A helical minibinder against a Bacteroides DUF4248 protein

The starting design was a 93-residue minibinder that laid two helices against a DUF4248 domain-containing protein from Bacteroides. Every structure and effect described here was computed, and none was measured.

Target sequence: MTSDVFRTSLRNIDTCRPASGIARHPAARQLENRSYGFKELAVLYFPNIAPASASIRLKAWIKDSPELLQALDETHYHLTARVLTPRQKDLIAVAFGSPF

Starting binder: SLLEEIMEQEERHKRAKRPLMRAASSPDELATLDEIMKLKMKVARGRWQVTRALRAGPSAAALRMLENLSEAAEVTFAAIEEKMRELQRMLNQ

Predicted structure:
Amino acid sequence: MTSDVFRTSLRNIDTCRPASGIARHPAARQLENRSYGFKELAVLYFPNIAPASASIRLKAWIKDSPELLQALDETHYHLTARVLTPRQKDLIAVAFGSPF
Amino acid sequence: SLLEEIMEQEERHKRAKRPLMRAASSPDELATLDEIMKLKMKVARGRWQVTRALRAGPSAAALRMLENLSEAAEVTFAAIEEKMRELQRMLNQ
């Protein structure tokens, strides 16, 4: 039930794409549909601090978000994970917003 | 509906927070950002609880929970906006 709310929110975010265009440079950056390193994602959220500090802070945000933690647990997420699947990355972005 | 309005405001705040989140670097700026995130999660938790109650049926109790959420969210959204302005002022220094 909790994961269904996050999944619905994830779909709503996915539909907020810019209009089609063949422009060489689209208007806004987006998270890519791929796996991310946990530290790689954290640095996007906190680009002005050391990568290790960014990782610690993002983990603290996740720990303070029990509904997100429950949704992540359903994907076999572990707090020590060094790599996030595309689904895990999307769940985090639904909870905290895009870093872009 | 009231839930849709809350979700829309949550989305607006996610967008407004984005540049602040990317710029924050000092301990005070990061602490203020953490406070903003806690307030946002309070609204999200309330919305989740009301959504669950309404799925069980639109009982009088569930509708009272929605009304209470709407009032609490209004206060919490104002607090979020104030904290985002505070963070912006820190960043402008």
């Amino acid at each position: 039930m909790t994961s269904d709310v996050f999944r619905t929110s994830l779909r709503n975010i996915d539909t907020c794409r810019p209009a089609s265009g063949i422009a060489r440079h689209p208007a806004a950056r987006q998270l890519e549909n791929r796996s991310y390193g946990f530290k790689e994602l954290a640095v996007l959220y906190f680009p002005n601090i050391a990568p290790a500090s960014a990782s610690i802070r993002l983990k603290a945000w996740i720990k303070d978000s029990p509904e997100l933690l429950q949704a992540l647990d359903e994907t076999h997420y572990h707090l020590t994970a060094r790599v996030l699947t595309p689904r895990q990355k999307d769940l985090i972005a639904v909870a905290f917003g895009s870093p872009f | 509906s009231l839930l849709e309005e809350i979700m829309e405001q949550e989305e607006r705040h996610k967008r407004a927070k984005r540049p602040l989140m990317r710029a924050a670097s000092s301990p005070d700026e990061l602490a203020t950002l953490d406070e903003i995130m806690k307030l946002k999660m309070k609204v999200a938790r309330g919305r989740w609880q009301v959504t669950r109650a309404l799925r069980a049926g639109p009982s009088a109790a569930a509708l009272r929970m929605l009304e209470n959420l709407s009032e609490a969210a209004e206060v919490t959204f104002a607090a979020i906006e104030e904290k985002m302005r505070e963070l912006q002022r820190m960043l402008n220094q």

On the binder's first helix, K14, K17, R18 and R22 hydrogen-bonded to the target's C-terminal backbone, while M21 rested against target Y45, W61 and P99. The end of that helix and the following loop met target N48. On the second helix, L30, L33 and M37 covered target R57, F46, W61 and F96, and D34 formed a salt bridge with target R57 and a hydrogen bond to W61. Farther along, R45 and W48 reached target E67.

In the K17R, R22Q, W48A variant, predicted binding was about as strong as in the parent, the best design so far. R17 kept the bond to the target's F96 backbone, Q22 added one to its L44 backbone, and A48 still met target E67. The pose shifted and M21 left target P99, so gains and losses may have cancelled. The substitutions were not kept.

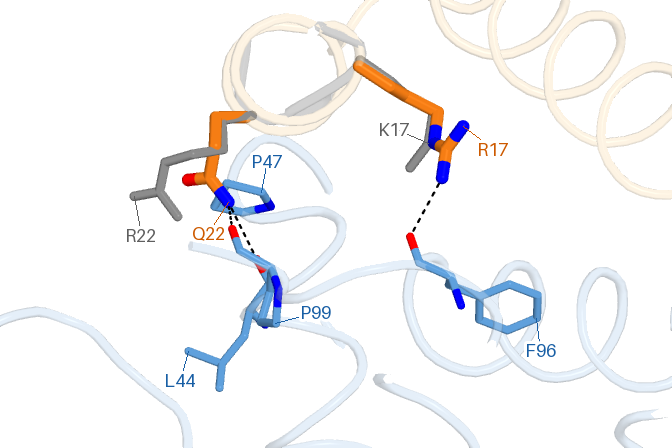
R22Q and K17R near target L44, F96 and P99, with the old binder laid onto the new pose, old side chains gray, new ones orange and target residues blue. Each close-up shows one of several predicted models, with close polar atoms joined by dashes; the text goes by what most predictions agree on, which may be fewer bonds.

Binding was modelled for M7R, R22E and D34T, which together hurt it badly. The binder could no longer be placed reliably. M7 had made no steady contact, but threonine at 34 could not supply the salt bridge to target R57, a plausible cost.

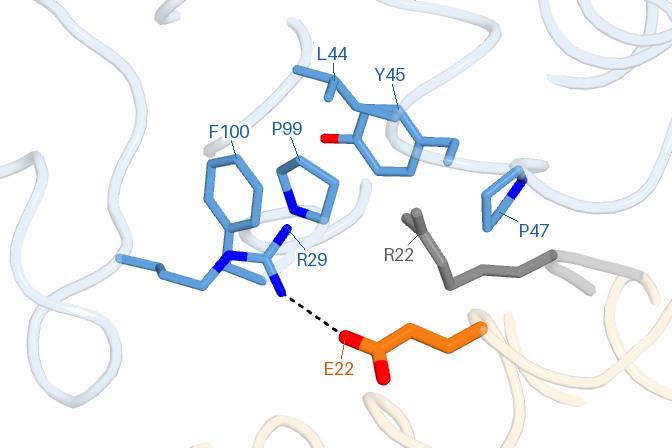
R22E near target R29, L44 and P99.

The predicted affinity with M21S, R22E and M41L was severely compromised, and no dependable pose emerged. M41 had only grazed target S65 and A95. Replacing M21 with a small polar residue probably left the target's Y45 and W61 poorly covered, though the charge reversal at 22 could also have mattered.

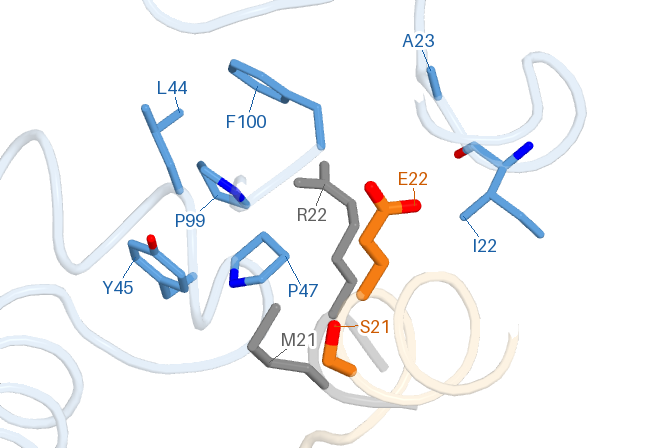
R22E and M21S near target L44, Y45 and P99.

R18H and A23H were introduced on the first helix, and the computed outcome was a decline. The pose shifted, yet H18 still bonded to the target's tail and the backbone at 23 still held target N48. Histidine did lose arginine's packing against target P99, perhaps through its shorter reach.

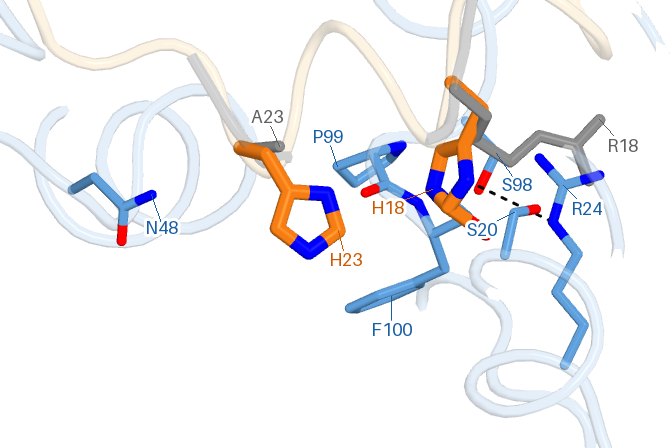
R18H and A23H near target N48, P99 and F100, with the old binder laid onto the new pose.

There was reason to expect that K17R, M21A and R22E made binding much weaker. No trustworthy complex was available to inspect, but alanine was presumably too short to replace methionine against the target's aromatic rings, and glutamate again accompanied it.

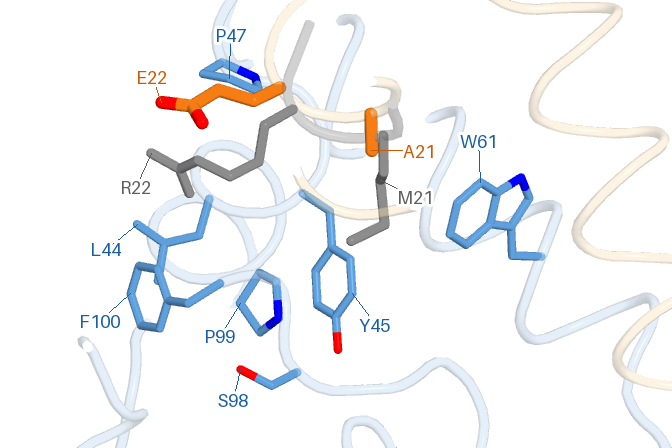
R22E and M21A near target Y45, W61 and P99.

K14R with R22A made predicted binding weaker. R14 lost lysine's bond to the backbone of target V94, and A22 lost the bonds to target N48 and P99. In the shifted pose K17 and M21 also shed contacts, suggesting that the whole first helix had loosened.

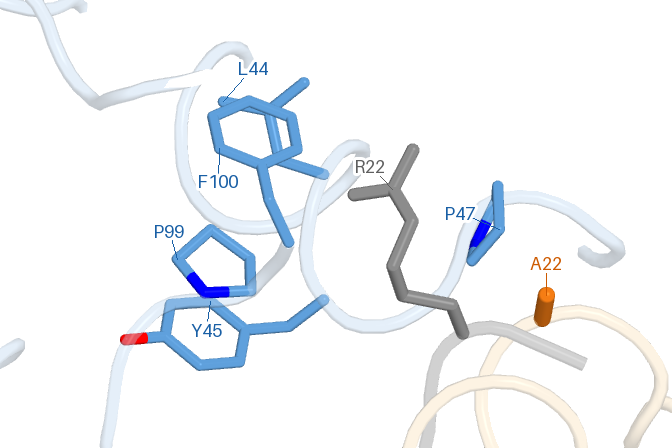
R22A near target L44, P47 and P99.

In the K14T, R18L, D34Y variant, modelled binding was far weaker than in the parent, and the placement was uncertain. Long hydrogen-bond donors facing the target's tail disappeared along with the acid facing its R57, probably undermining both helices.

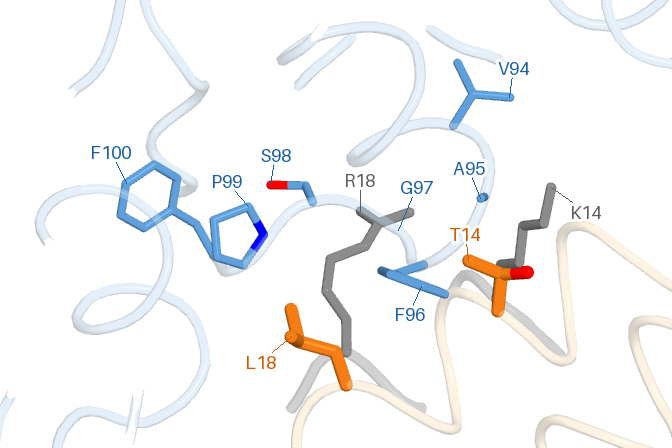
R18L and K14T along target V94 to F100.

Binding was computed for K14A, M21S and R52K, which hurt it greatly and left the docking unresolved. R52 had no steady partner, so the likelier causes were the shortened side chains at 14 and 21, which had reached target V94 and the Y45 and W61 rings, respectively.

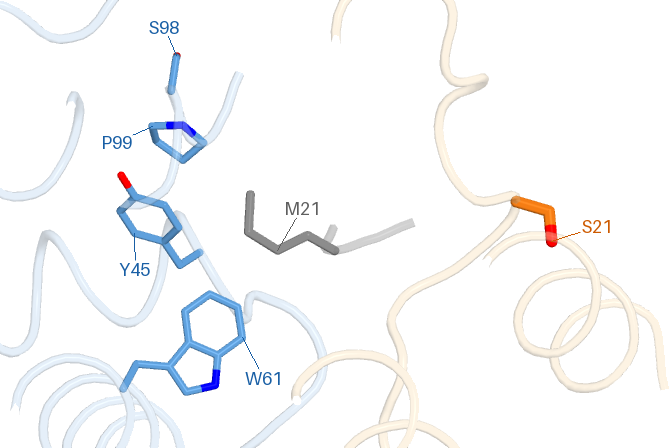
M21S near target Y45 and W61, with the variant laid onto the earlier pose.

Predicted affinity for K14Y with T51W was compromised. Y14 lay against target I22 and G97, and W51 found target I13 as the pose moved. This new packing apparently did not repay the loss of lysine's bond to target V94.

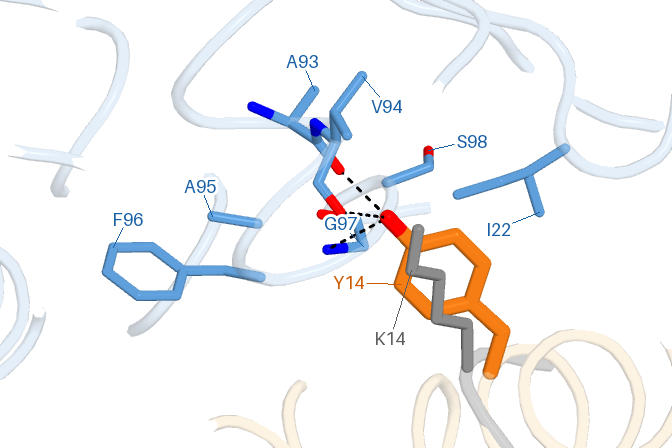
K14Y near target I22, V94 and G97, with the old binder laid onto the new pose.

The binder received M21L and R22Q, and the predicted outcome was an improvement. L21 stayed against target Y45 and W61. Q22 preserved the bonds to target N48 and P99 while removing a positive charge near target R29, and the binder's A24 backbone gained a bond to N48. Relief of repulsion may have helped, although R22Q had brought no net gain in its earlier combination. This variant became the parent.

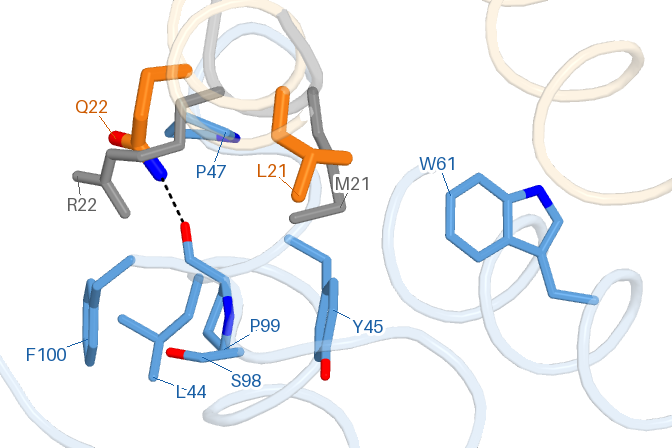
R22Q and M21L near target Y45, W61 and P99.

L21M, A23L and K40S were expected to make binding stronger. The restored methionine met the same target rings, L23 held target N48 through its backbone as alanine had, and position 40 remained without a steady contact. The pose shifted and K17 lost its bond to target F96. The contacts did not explain the gain, but all three substitutions were carried forward.

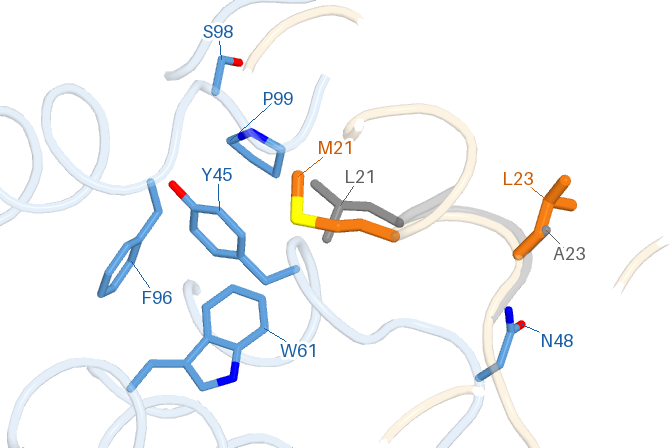
L21M and A23L near target Y45, N48 and W61.

S25T with K38V made computed binding much weaker. T25, in the loop, still leaned on target N48, and V38 only brushed target D64, as lysine had. However, the binder moved and L23 lost its backbone bond to target N48. A branched side chain may have disturbed the loop's fit.

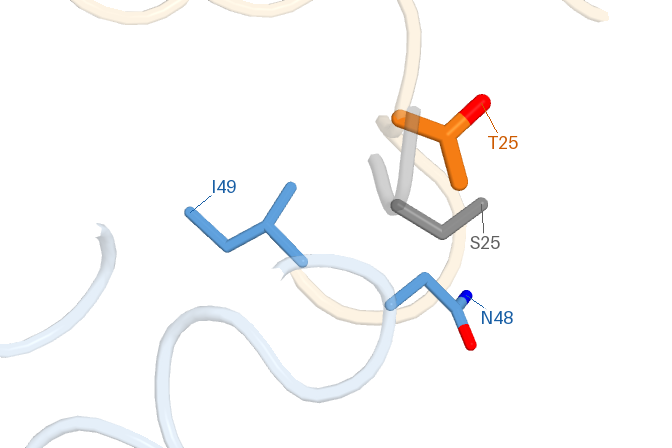
S25T beside target N48 and I49.

In the M37L, A44I variant, the predicted association was far weaker than in the parent. L37 still touched target W61 and F96, but I44 had no steady contact, and L33 came away from target W61 in the shifted pose. Flexible methionine may have fitted this aromatic surface better than branched leucine.

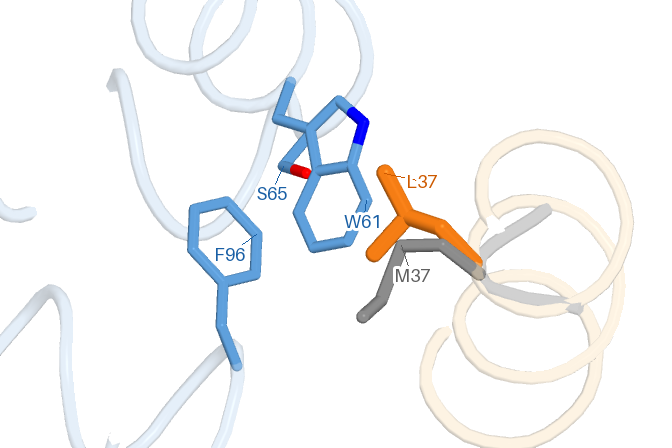
M37L near target W61, S65 and F96, with the old binder laid onto the new pose.

Binding was modelled for R18K, M21L and A44R, which hurt it. R44 gained a salt bridge with target E67, but K18 bonded to the backbone of target F100 instead of S98, and L21 lost target Y45. The added ion pair seemingly could not offset a poorer fit along the first helix.

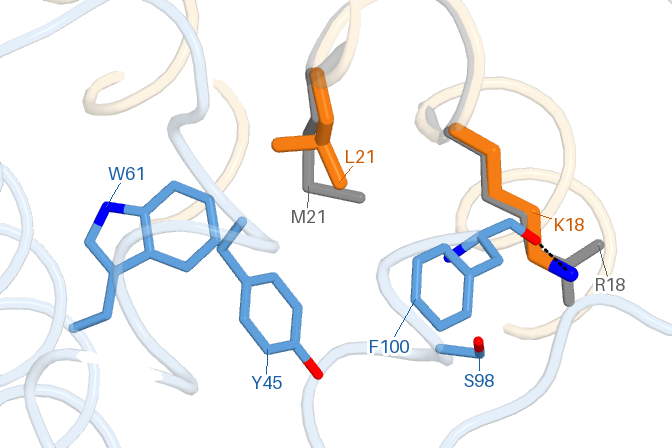
M21L and R18K near target Y45, W61, S98 and F100, with the old binder laid onto the new pose.

Computed affinity for K14F, L33F and D34L fell sharply, with no credible binding orientation. Hydrophobic side chains at 14 and 34 could not reproduce the polar bonds to target V94, R57 and W61, and the larger F33 may have crowded target F46 and W61.

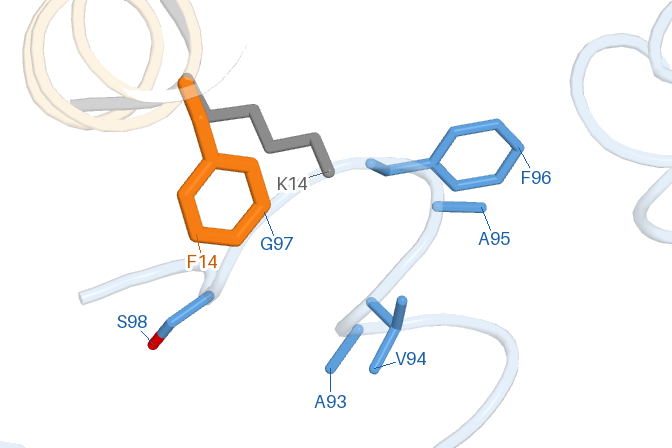
K14F near target V94 and G97, with the variant laid onto the earlier pose.

K17R, W48A and N92Y were introduced, and the modelled outcome was an improvement. R17 recovered the bond to the target's F96 backbone, plausibly through its longer reach. A48 settled against target E67, which tryptophan had only skimmed, while Y92 made no steady contact. As the pose adjusted, K14 gained packing against target F96 and R18 against target P99. All three substitutions passed into the new parent.

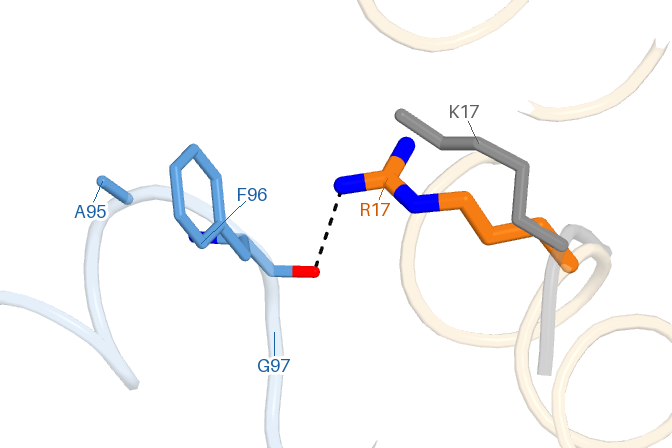
K17R beside target A95, F96 and G97.

There was reason to expect much weaker binding from L30Y, D34Q and M37V. Y30 reached target F46 while L33 lost it, and V37 retained methionine's partners. Q34 bonded to target D64 but gave up the R57 salt bridge and W61 hydrogen bond, probably a poor exchange.

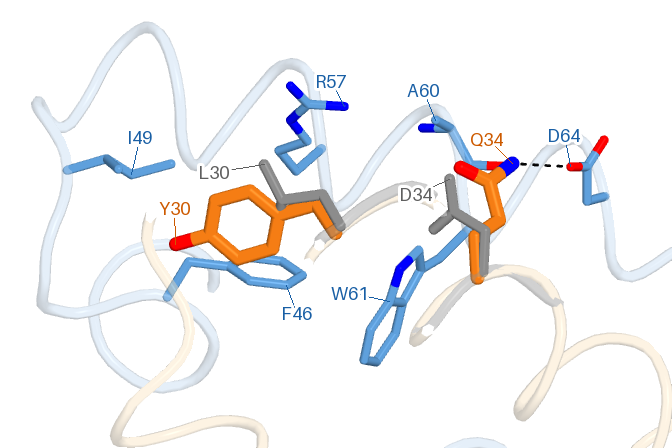
L30Y and D34Q near target F46, R57, W61 and D64, with the old binder laid onto the new pose.

L30Y with D34S made predicted binding far weaker. S34 kept the hydrogen bond to target W61 but lost the salt bridge to R57, and Y30 again replaced L33 against target F46. Either change could have been responsible, and a new salt bridge from K38 to target D64 did not rescue the variant.

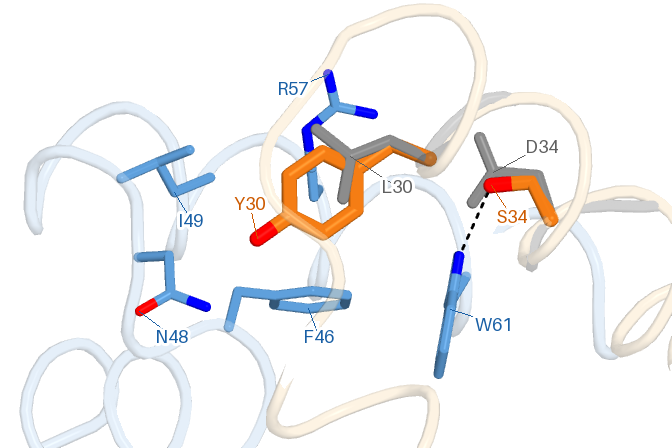
L30Y and D34S near target F46, R57 and W61.

In the M21V, L30I variant, computed binding was far weaker than in the parent. I30 added contact with target F46, but V21 no longer reached target W61, and R18 lost its bond to target S98 as the pose shifted. Valine was probably too short to span the aromatic pair.

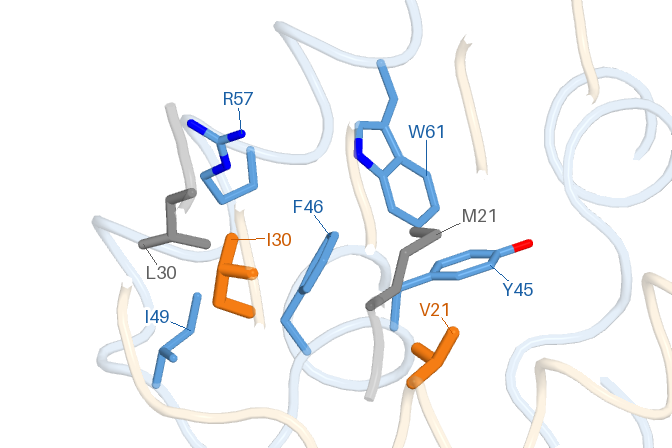
L30I and M21V near target Y45, F46 and W61.

The best design carried K17R, R22Q, A23L, K40S, W48A and N92Y. Its interface was confidently modelled, and its predicted binding was far better than that of the starting design.

Final binder: SLLEEIMEQEERHKRARRPLMQLASSPDELATLDEIMKLSMKVARGRAQVTRALRAGPSAAALRMLENLSEAAEVTFAAIEEKMRELQRMLYQ

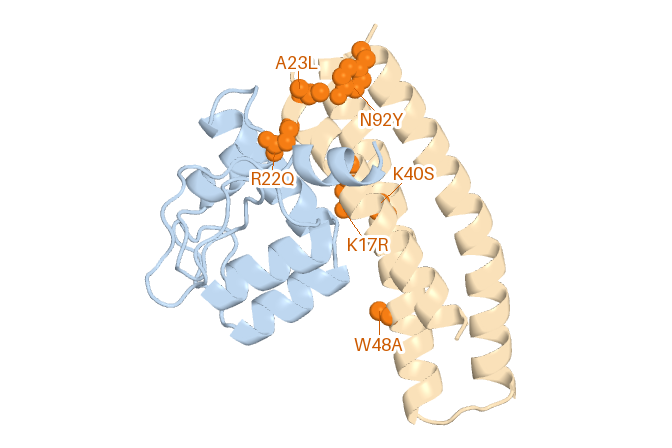
The final complex, with the target pale blue, the binder pale orange and side chains that differ from the start as orange spheres.

The predictions favored long hydrogen-bond donors along the target's C-terminal backbone, supplied by binder K14, R17 and R18, with neutral Q22 beside them. They favored hydrophobic M21, L33 and M37 over target Y45, F46, W61 and F96, with L30 against target I49 and R57. An acid at binder position 34 paired with target R57 and W61, the backbone at 22 and 23 held target N48, and alanine sufficed at binder position 48.

Because substitutions always came in groups, these preferences remain inferences. Leucine at 21 was tolerated in one setting, but the predictions disfavored every variant that put a small residue there, placed glutamate at 22, or replaced K14, R18, L30, D34 or M37, even when it gained contacts elsewhere.